Interviewer: A tyrosine on one of the target's helices sits where both antibody chains meet. The target is a Paenibacillus protein containing an RNA polymerase alpha subunit C-terminal domain, and we may be seeing just one domain.

The target reads: MGSTFTATGTPLKYQFPMDEVYYKQSIYILASGSRRNPRSIARVLNALHDNGLRTIGDVLRTSLDDLLKLRNFGSTGQQILLELLENFGPGSNL

The starting antibody Fv reads: VH: EVQLQQSGAELVRAGSSVKMSCKASGYTFTLYPINWVKQRPGQGLEWIGYINPRKGDTKYNEKFKGKTTLTVDKSSSTAYMQLRSLTSEDSAVYFCARLPVSRPSPPLDYWGQGTTLTVSS VL: DIQMTQTTSSLSASLGDRVTISCRASQDIRYRLNWYQQKPDGTVSLLIYYASKLQSGVPSRFSGSGSGTDYSLTISNLEQEDIATYFCQQYFDILLTFGGGTKLEIK

The predicted pose of the binder on its target:
Amino acid sequence: MGSTFTATGTPLKYQFPMDEVYYKQSIYILASGSRRNPRSIARVLNALHDNGLRTIGDVLRTSLDDLLKLRNFGSTGQQILLELLENFGPGSNL
Amino acid sequence: EVQLQQSGAELVRAGSSVKMSCKASGYTFTLYPINWVKQRPGQGLEWIGYINPRKGDTKYNEKFKGKTTLTVDKSSSTAYMQLRSLTSEDSAVYFCARLPVSRPSPPLDYWGQGTTLTVSS
Amino acid sequence: DIQMTQTTSSLSASLGDRVTISCRASQDIRYRLNWYQQKPDGTVSLLIYYASKLQSGVPSRFSGSGSGTDYSLTISNLEQEDIATYFCQQYFDILLTFGGGTKLEIK
Repeated sequence: MGSTFTATGTPLKYQFPMDEVYYKQSIYILASGSRRNPRSIARVLNALHDNGLRTIGDVLRTSLDDLLKLRNFGSTGQQILLELLENFGPGSNL
Repeated sequence: EVQLQQSGAELVRAGSSVKMSCKASGYTFTLYPINWVKQRPGQGLEWIGYINPRKGDTKYNEKFKGKTTLTVDKSSSTAYMQLRSLTSEDSAVYFCARLPVSRPSPPLDYWGQGTTLTVSS
Repeated sequence: DIQMTQTTSSLSASLGDRVTISCRASQDIRYRLNWYQQKPDGTVSLLIYYASKLQSGVPSRFSGSGSGTDYSLTISNLEQEDIATYFCQQYFDILLTFGGGTKLEIK
């Protein structure tokens, strides 16, 4: 697969499986699990929200490559988001 | 009909600890973080922190980190806040409030009735 | 910390009046601003979220506006039940902070 950031082909939901009941949840609840600087977390979540990605489902339907195209959202923001998704994780439904 | 029912007023001695409760009903408890807010007379509202019942993870206002512990009991849909090493500065009304899931922004959409804490010497 | 300032701590108005309550943030919060009502009995309820979105069940005489650092809550056609203290609150930062409140009384 030679496409750089094959955003159109690899939604994040395949890396971060979770029960669809969580897809309606606000992205702001992702803040609880991270050890990162709170200002950095807030900056990431605010940027996602400003780009129209306002629920966990909105985020999971995008790809890594599409995230890098967002305004005010770079590779550091992507790294923080991936950490937030990993920490949130799929464990509560089981 | 979402309800957050808080435990009754407390009168406690300085130096002791207190644990107050917030029982949720009318919704799926594990989907909504519970926030805690302090209100002293004449000082407005201060955010203490929140707990996500899903995994029990917390965020605290740094001012309250050494003072407070937030926990949940999923089986009774109840959130708890423990305050330790009580002083007169801890005398206040304490609210629990819910963070909704079905909106793009996180308002505190339902609030408990408040628990009044009075710390005596 | 993001400071939220409500410079008017107390306000008196007549039934039927249009009342505007101001809230200023110490930095741009890009609409991450909520308004709450606290009745005299102490009960708190949400009125407005994301600066201008009306909570379900809240009368349409309530509205919110503003941007950047300056936000307002407007109550048109003031009613007796609107006697309360009104708080703004930002969530631009993880550390949530509230304005000091504006107490509204009816003459």

How does it sit on that tyrosine?

Designer: That is target Tyr28, held by Pro106 of the heavy chain (HC) and Arg32 and Tyr91 of the light chain (LC), numbering sequentially along each chain. Every structure and outcome here is a computed prediction about the interface, and nothing is measured.

Interviewer: The starting design is the current lead. Is HC p.Ser102Tyr an upgrade?

Designer: No, it's a large predicted downgrade. Ser102, in CDR-H3, only grazes target Lys24, and the mutant has no reliable pose. There may be too little room beside that loop for an aromatic ring.

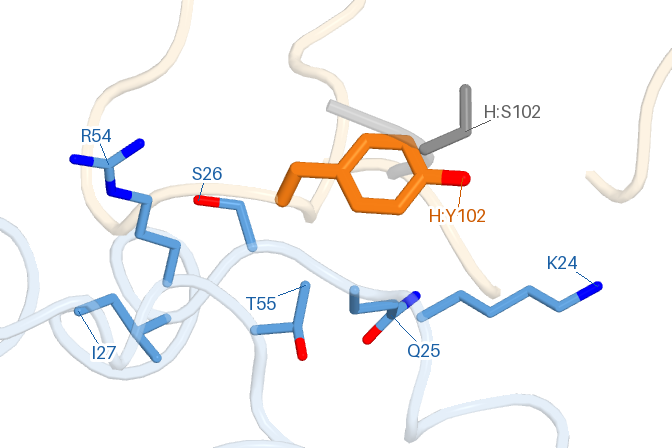
HC p.Ser102Tyr overlaid on the earlier pose near target Lys24 to Ile27, with the old side chain gray, the new one orange and the target blue. These views use one predicted model apiece and draw its polar contacts as dashes; a bond that most other predictions lack is treated as absent in the text.

Interviewer: Tighter or looser binding after LC p.Phe92Leu?

Designer: Much looser, the prediction says. Phe92 in CDR-L3 lies against target Asn46 and hydrogen-bonds to it through its own backbone. Leucine keeps the hydrophobic character but yields no trustworthy pose, so the flat ring may matter.

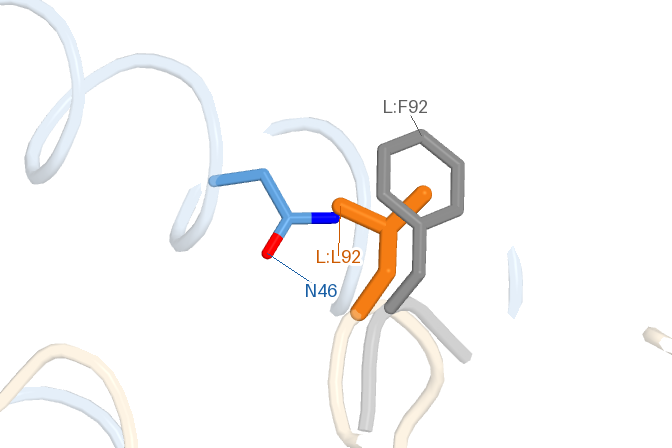
LC p.Phe92Leu overlaid on the earlier pose beside target Asn46.

Interviewer: Does LC p.Tyr50Leu bind more tightly than the current lead?

Designer: No, it's predicted to bind far less tightly. Tyr50 in CDR-L2 rests on target His49, and with leucine the placement becomes uncertain. A branched side chain probably meets histidine less well than another ring does.

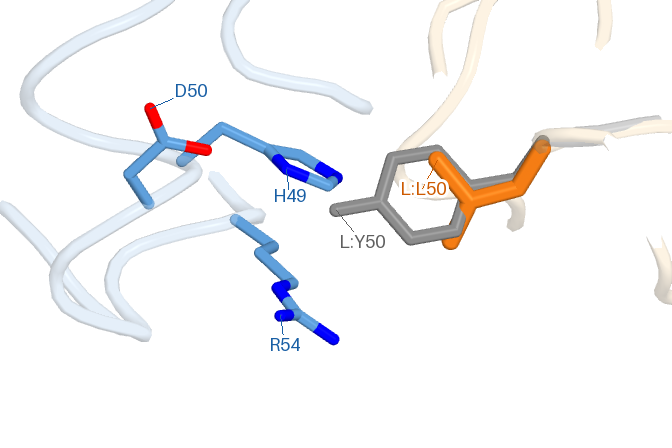
LC p.Tyr50Leu overlaid on the earlier pose near target His49, Asp50 and Arg54.

Interviewer: How does HC p.Pro106Ser change binding?

Designer: It erodes predicted binding. Pro106 sits against target Tyr28, while the serine mutant finds no dependable pose. Proline offers a nonpolar surface and restrains CDR-H3, and serine likely gives up both.

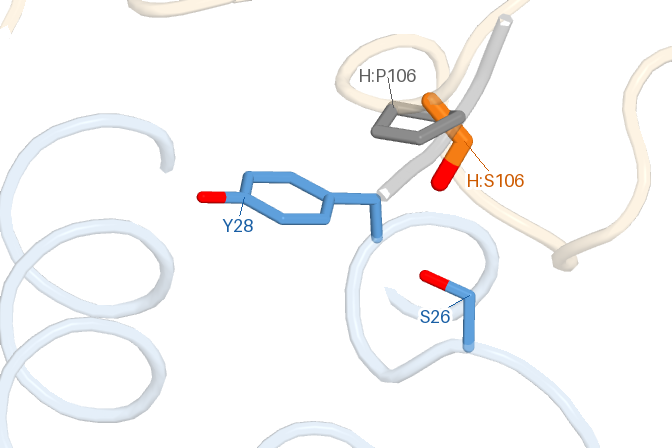
HC p.Pro106Ser overlaid on the earlier pose near target Ser26 and Tyr28.

Interviewer: Would LC p.Asp93Val be an upgrade?

Designer: No, it's computed as a steep downgrade. Asp93 only brushes target Pro38, Arg39 and Ala42, yet the mutant can't be placed with confidence. Such light contacts explain little, though losing a negative charge near Arg39 could contribute.

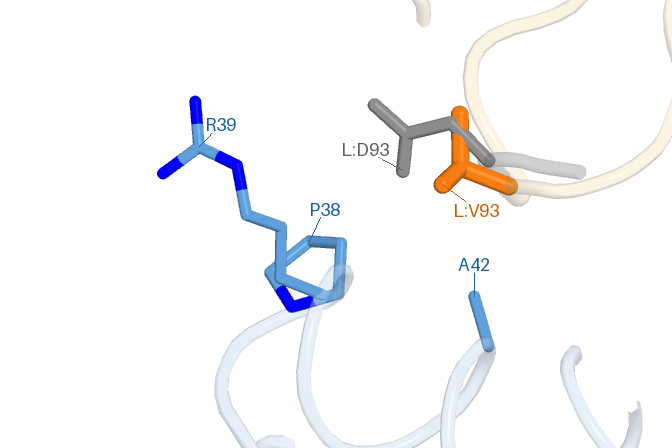
LC p.Asp93Val overlaid on the earlier pose near target Pro38, Arg39 and Ala42.

Interviewer: Tighter or looser with HC p.Pro33Phe?

Designer: Far looser in the model. Pro33 in CDR-H1 nestles against target Ile29, and phenylalanine leaves no convincing pose. I infer that this spot suits proline's compact shape.

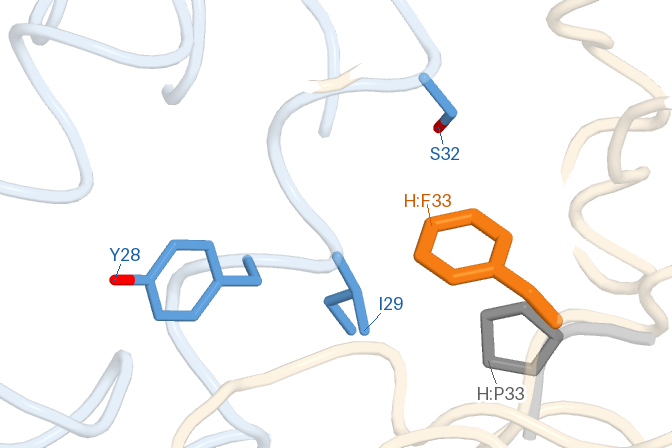
HC p.Pro33Phe overlaid on the earlier pose near target Tyr28, Ile29 and Ser32.

Interviewer: Does the LC p.Phe92Asn mutant hold the target more tightly?

Designer: No, much less tightly, by prediction. Phenylalanine's fit against target Asn46 again gives way to an uncertain pose. Both asparagine and leucine have the backbone for that hydrogen bond, which suggests the ring supplies packing or holds the loop in position.

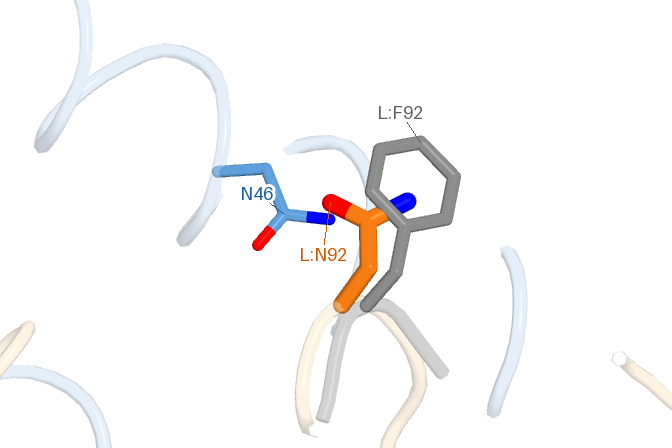
LC p.Phe92Asn overlaid on the earlier pose beside target Asn46.

Interviewer: What does HC p.Arg103Asn do to binding?

Designer: It greatly boosts predicted binding, and this mutant becomes the current lead. Either residue only skims target Ser26, but elsewhere HC Arg54 gains a hydrogen bond to target Tyr22. Local contacts don't explain the size of the gain. Perhaps a shorter, neutral side chain lets CDR-H3 settle better.

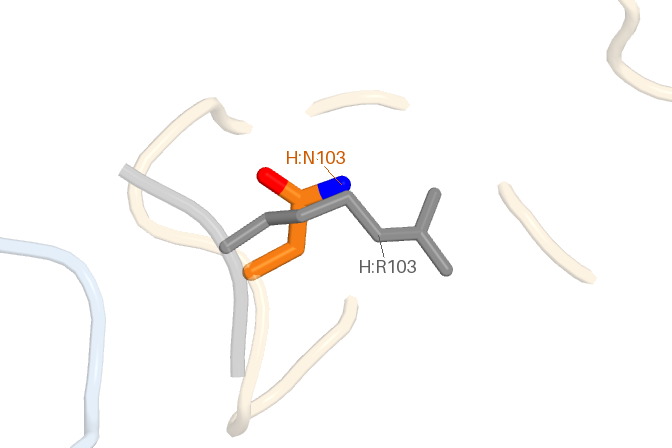
HC p.Arg103Asn, with no target residue close enough to be drawn.

Interviewer: Is HC p.Asp57Asn an upgrade over that lead?

Designer: No, it's a big predicted downgrade. Asp57 in CDR-H2 lies against target Ser32 and Gly33, hydrogen-bonding to Ser32 and to the backbone of Gly33. Asparagine keeps most of this, but its backbone partner switches to Ser32. The charged carboxylate, which accepts hydrogen bonds at both oxygens, seems the better match for this loop.

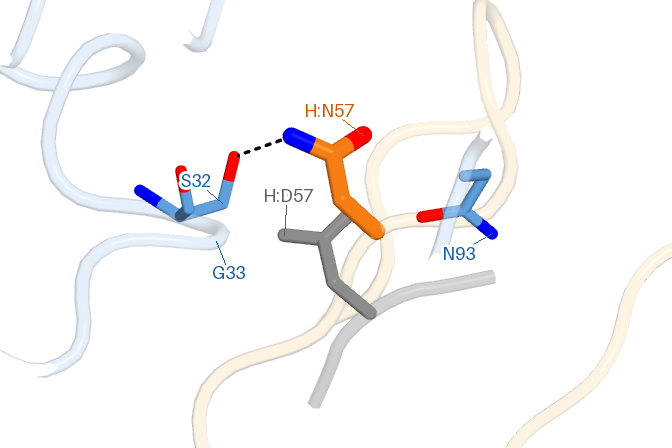
HC p.Asp57Asn beside target Ser32, Gly33 and Asn93.

Interviewer: Tighter or looser after HC p.Pro33Val?

Designer: Looser, as modelled. Valine touches target Ile29 just as proline does, so the contacts don't account for it. It costs less than phenylalanine did, which fits a preference for both small size and proline's constrained backbone.

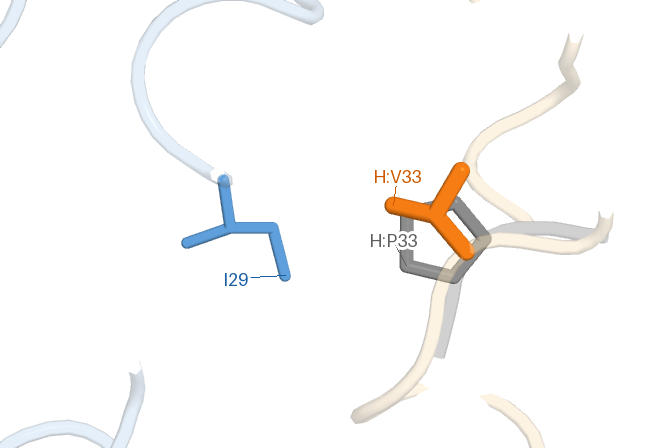
HC p.Pro33Val beside target Ile29.

Interviewer: Does HC p.Pro106Arg bind more tightly than the current lead?

Designer: No, it's expected to bind far less tightly. Proline's contact with target Tyr28 is replaced by no credible pose. Arginine can stack on aromatic rings, but like serine it lacks proline's compact rigidity, and its bulk and charge may add to the cost.

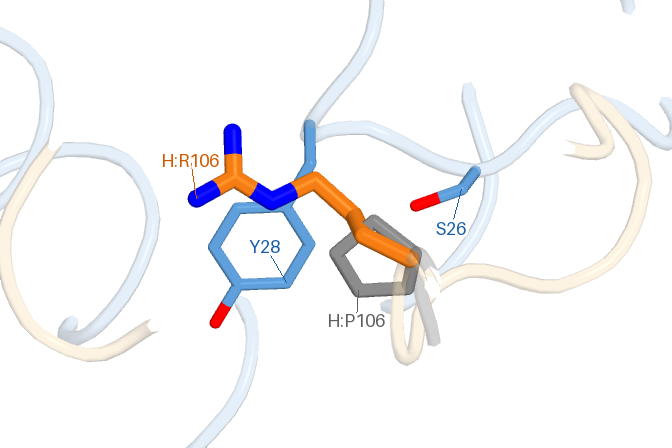
HC p.Pro106Arg overlaid on the earlier pose near target Ser26 and Tyr28.

Interviewer: How does HC p.Arg54Lys affect binding?

Designer: It weakens predicted binding. Lysine preserves this CDR-H2 position's packing against target Tyr22 and Phe88 and its hydrogen bonds to the backbone of Phe88 and Gly89, but drops the bond to Tyr22. Nearby, HC Leu31 loses its backbone hydrogen bond to target Gln25, which HC Tyr32 now touches. Charge alone seems insufficient, and arginine's broad guanidinium can probably reach more partners.

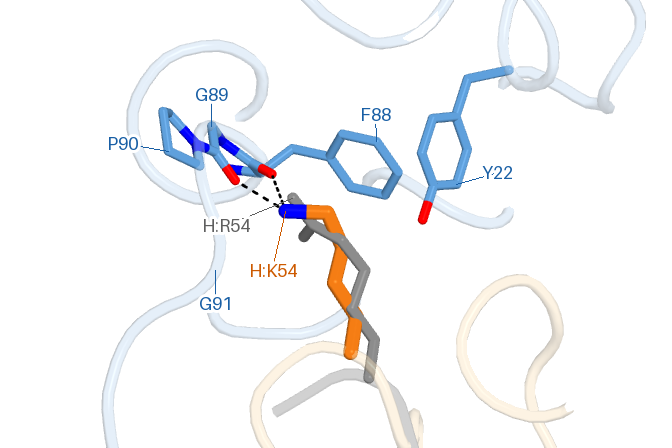
HC p.Arg54Lys near target Tyr22, Phe88 and Gly89.

Interviewer: Is HC p.Pro107Ser an upgrade?

Designer: Yes, it's a predicted upgrade, and it joins Asn103 in the current lead. Neither proline nor serine makes lasting contact with the target here. However, LC Ile94 gains target Tyr28 and Ile41 while leaving Pro38, and LC Arg32 stops packing against target His49. A more flexible CDR-H3 base may let the light chain reseat.

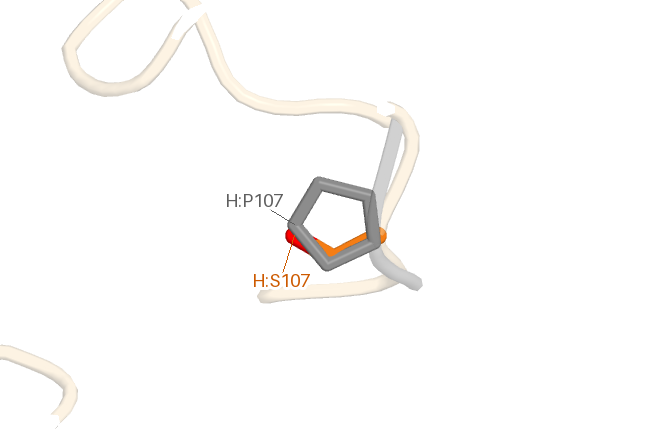
HC p.Pro107Ser, with no target residue near enough to be drawn.

Interviewer: Tighter or looser with LC p.Arg32Gln?

Designer: Much looser, according to the prediction. Arg32 in CDR-L1 hydrogen-bonds to target Tyr28, Asn46 and His49, leans on Asn46 and forms a salt bridge with Asp50. The glutamine mutant has no reliable pose. Being shorter and neutral, it can't make the salt bridge and probably can't span that network.

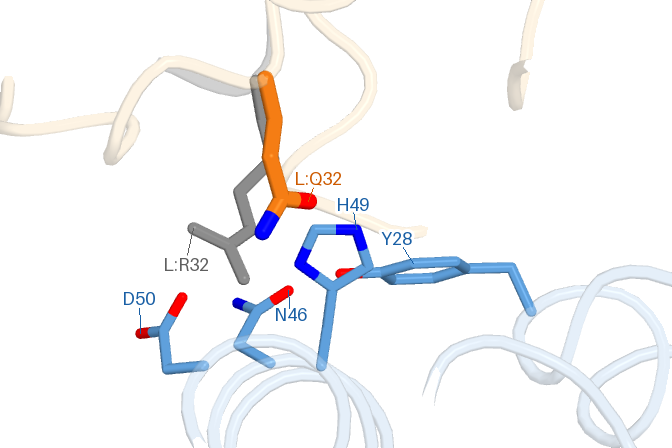
LC p.Arg32Gln overlaid on the earlier pose near target Tyr28, Asn46, His49 and Asp50.

Interviewer: Does HC p.Pro100Asp bind more tightly than the current lead?

Designer: Yes, more tightly in the prediction, so it's carried forward too. Position 100 has no steady target contact before or after, but its CDR-H3 neighbors gain some. HC Val101 forms a backbone-to-backbone hydrogen bond with target Ser26 and meets Ile29, and HC Ser105 hydrogen-bonds to target His49. Removing proline's restraint plausibly lets the loop fit more closely, though the new charge could also help.

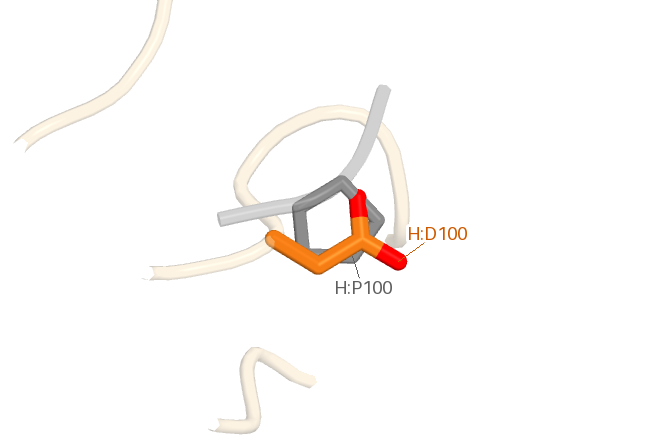
HC p.Pro100Asp, with no target residue close enough to appear.

Interviewer: What does LC p.Ile94Val do to binding?

Designer: It leaves predicted binding about as is, so the current lead keeps isoleucine. Both residues touch target Tyr28, Ile41 and Ala42, and valine trades Ala31 for Pro38. This hydrophobic patch appears to accept either branched side chain.

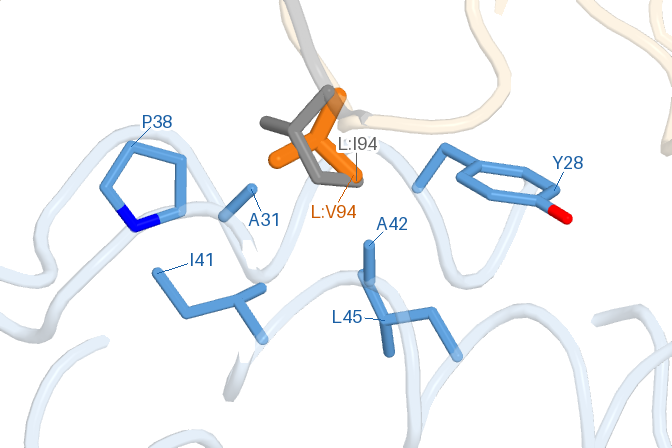
LC p.Ile94Val among target Tyr28, Ala31, Pro38, Ile41, Ala42 and Leu45.

Interviewer: Which design is best overall?

Designer: The one carrying HC p.Arg103Asn, p.Pro107Ser and p.Pro100Asp. It has a confidently modelled interface and is predicted to bind far better than the start.

Its sequence is: VH: EVQLQQSGAELVRAGSSVKMSCKASGYTFTLYPINWVKQRPGQGLEWIGYINPRKGDTKYNEKFKGKTTLTVDKSSSTAYMQLRSLTSEDSAVYFCARLDVSNPSPSLDYWGQGTTLTVSS VL: DIQMTQTTSSLSASLGDRVTISCRASQDIRYRLNWYQQKPDGTVSLLIYYASKLQSGVPSRFSGSGSGTDYSLTISNLEQEDIATYFCQQYFDILLTFGGGTKLEIK

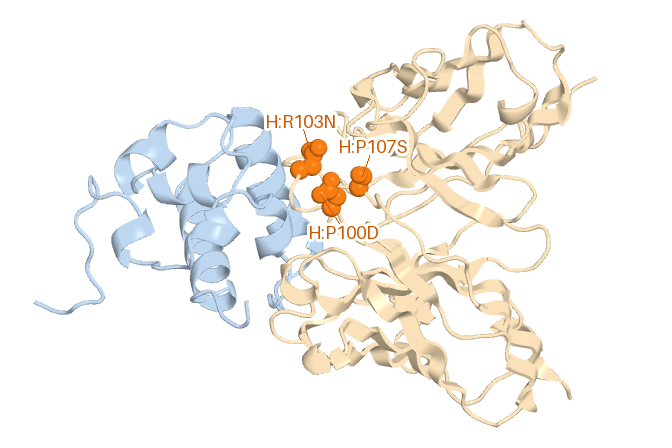
The whole final complex, with the target pale blue, the binder pale orange and the side chains that differ from the start as orange spheres.

Interviewer: So what does this target want from a binder?

Designer: Around target Tyr28, Asn46, His49 and Asp50, the predictions favor a long, positive arginine at LC 32, aromatic rings at LC 50 and 92, and proline at HC 106. They favor another compact proline at HC 33 against target Ile29, a carboxylate at HC 57 for target Ser32 and Gly33, and arginine at HC 54 by target Tyr22 and Phe88. LC 94 can take isoleucine or valine, while LC 93 does better with aspartate than valine.

They argue against bulk at HC 33 and 102, stripping the light-chain rings, and even conservative substitutions at HC 54 and 57. The predicted gains all come from CDR-H3 positions with little or no direct contact: Asp100, Asn103 and Ser107. That favors keeping the prolines that touch the target and exploring the residues that shape the loop around them.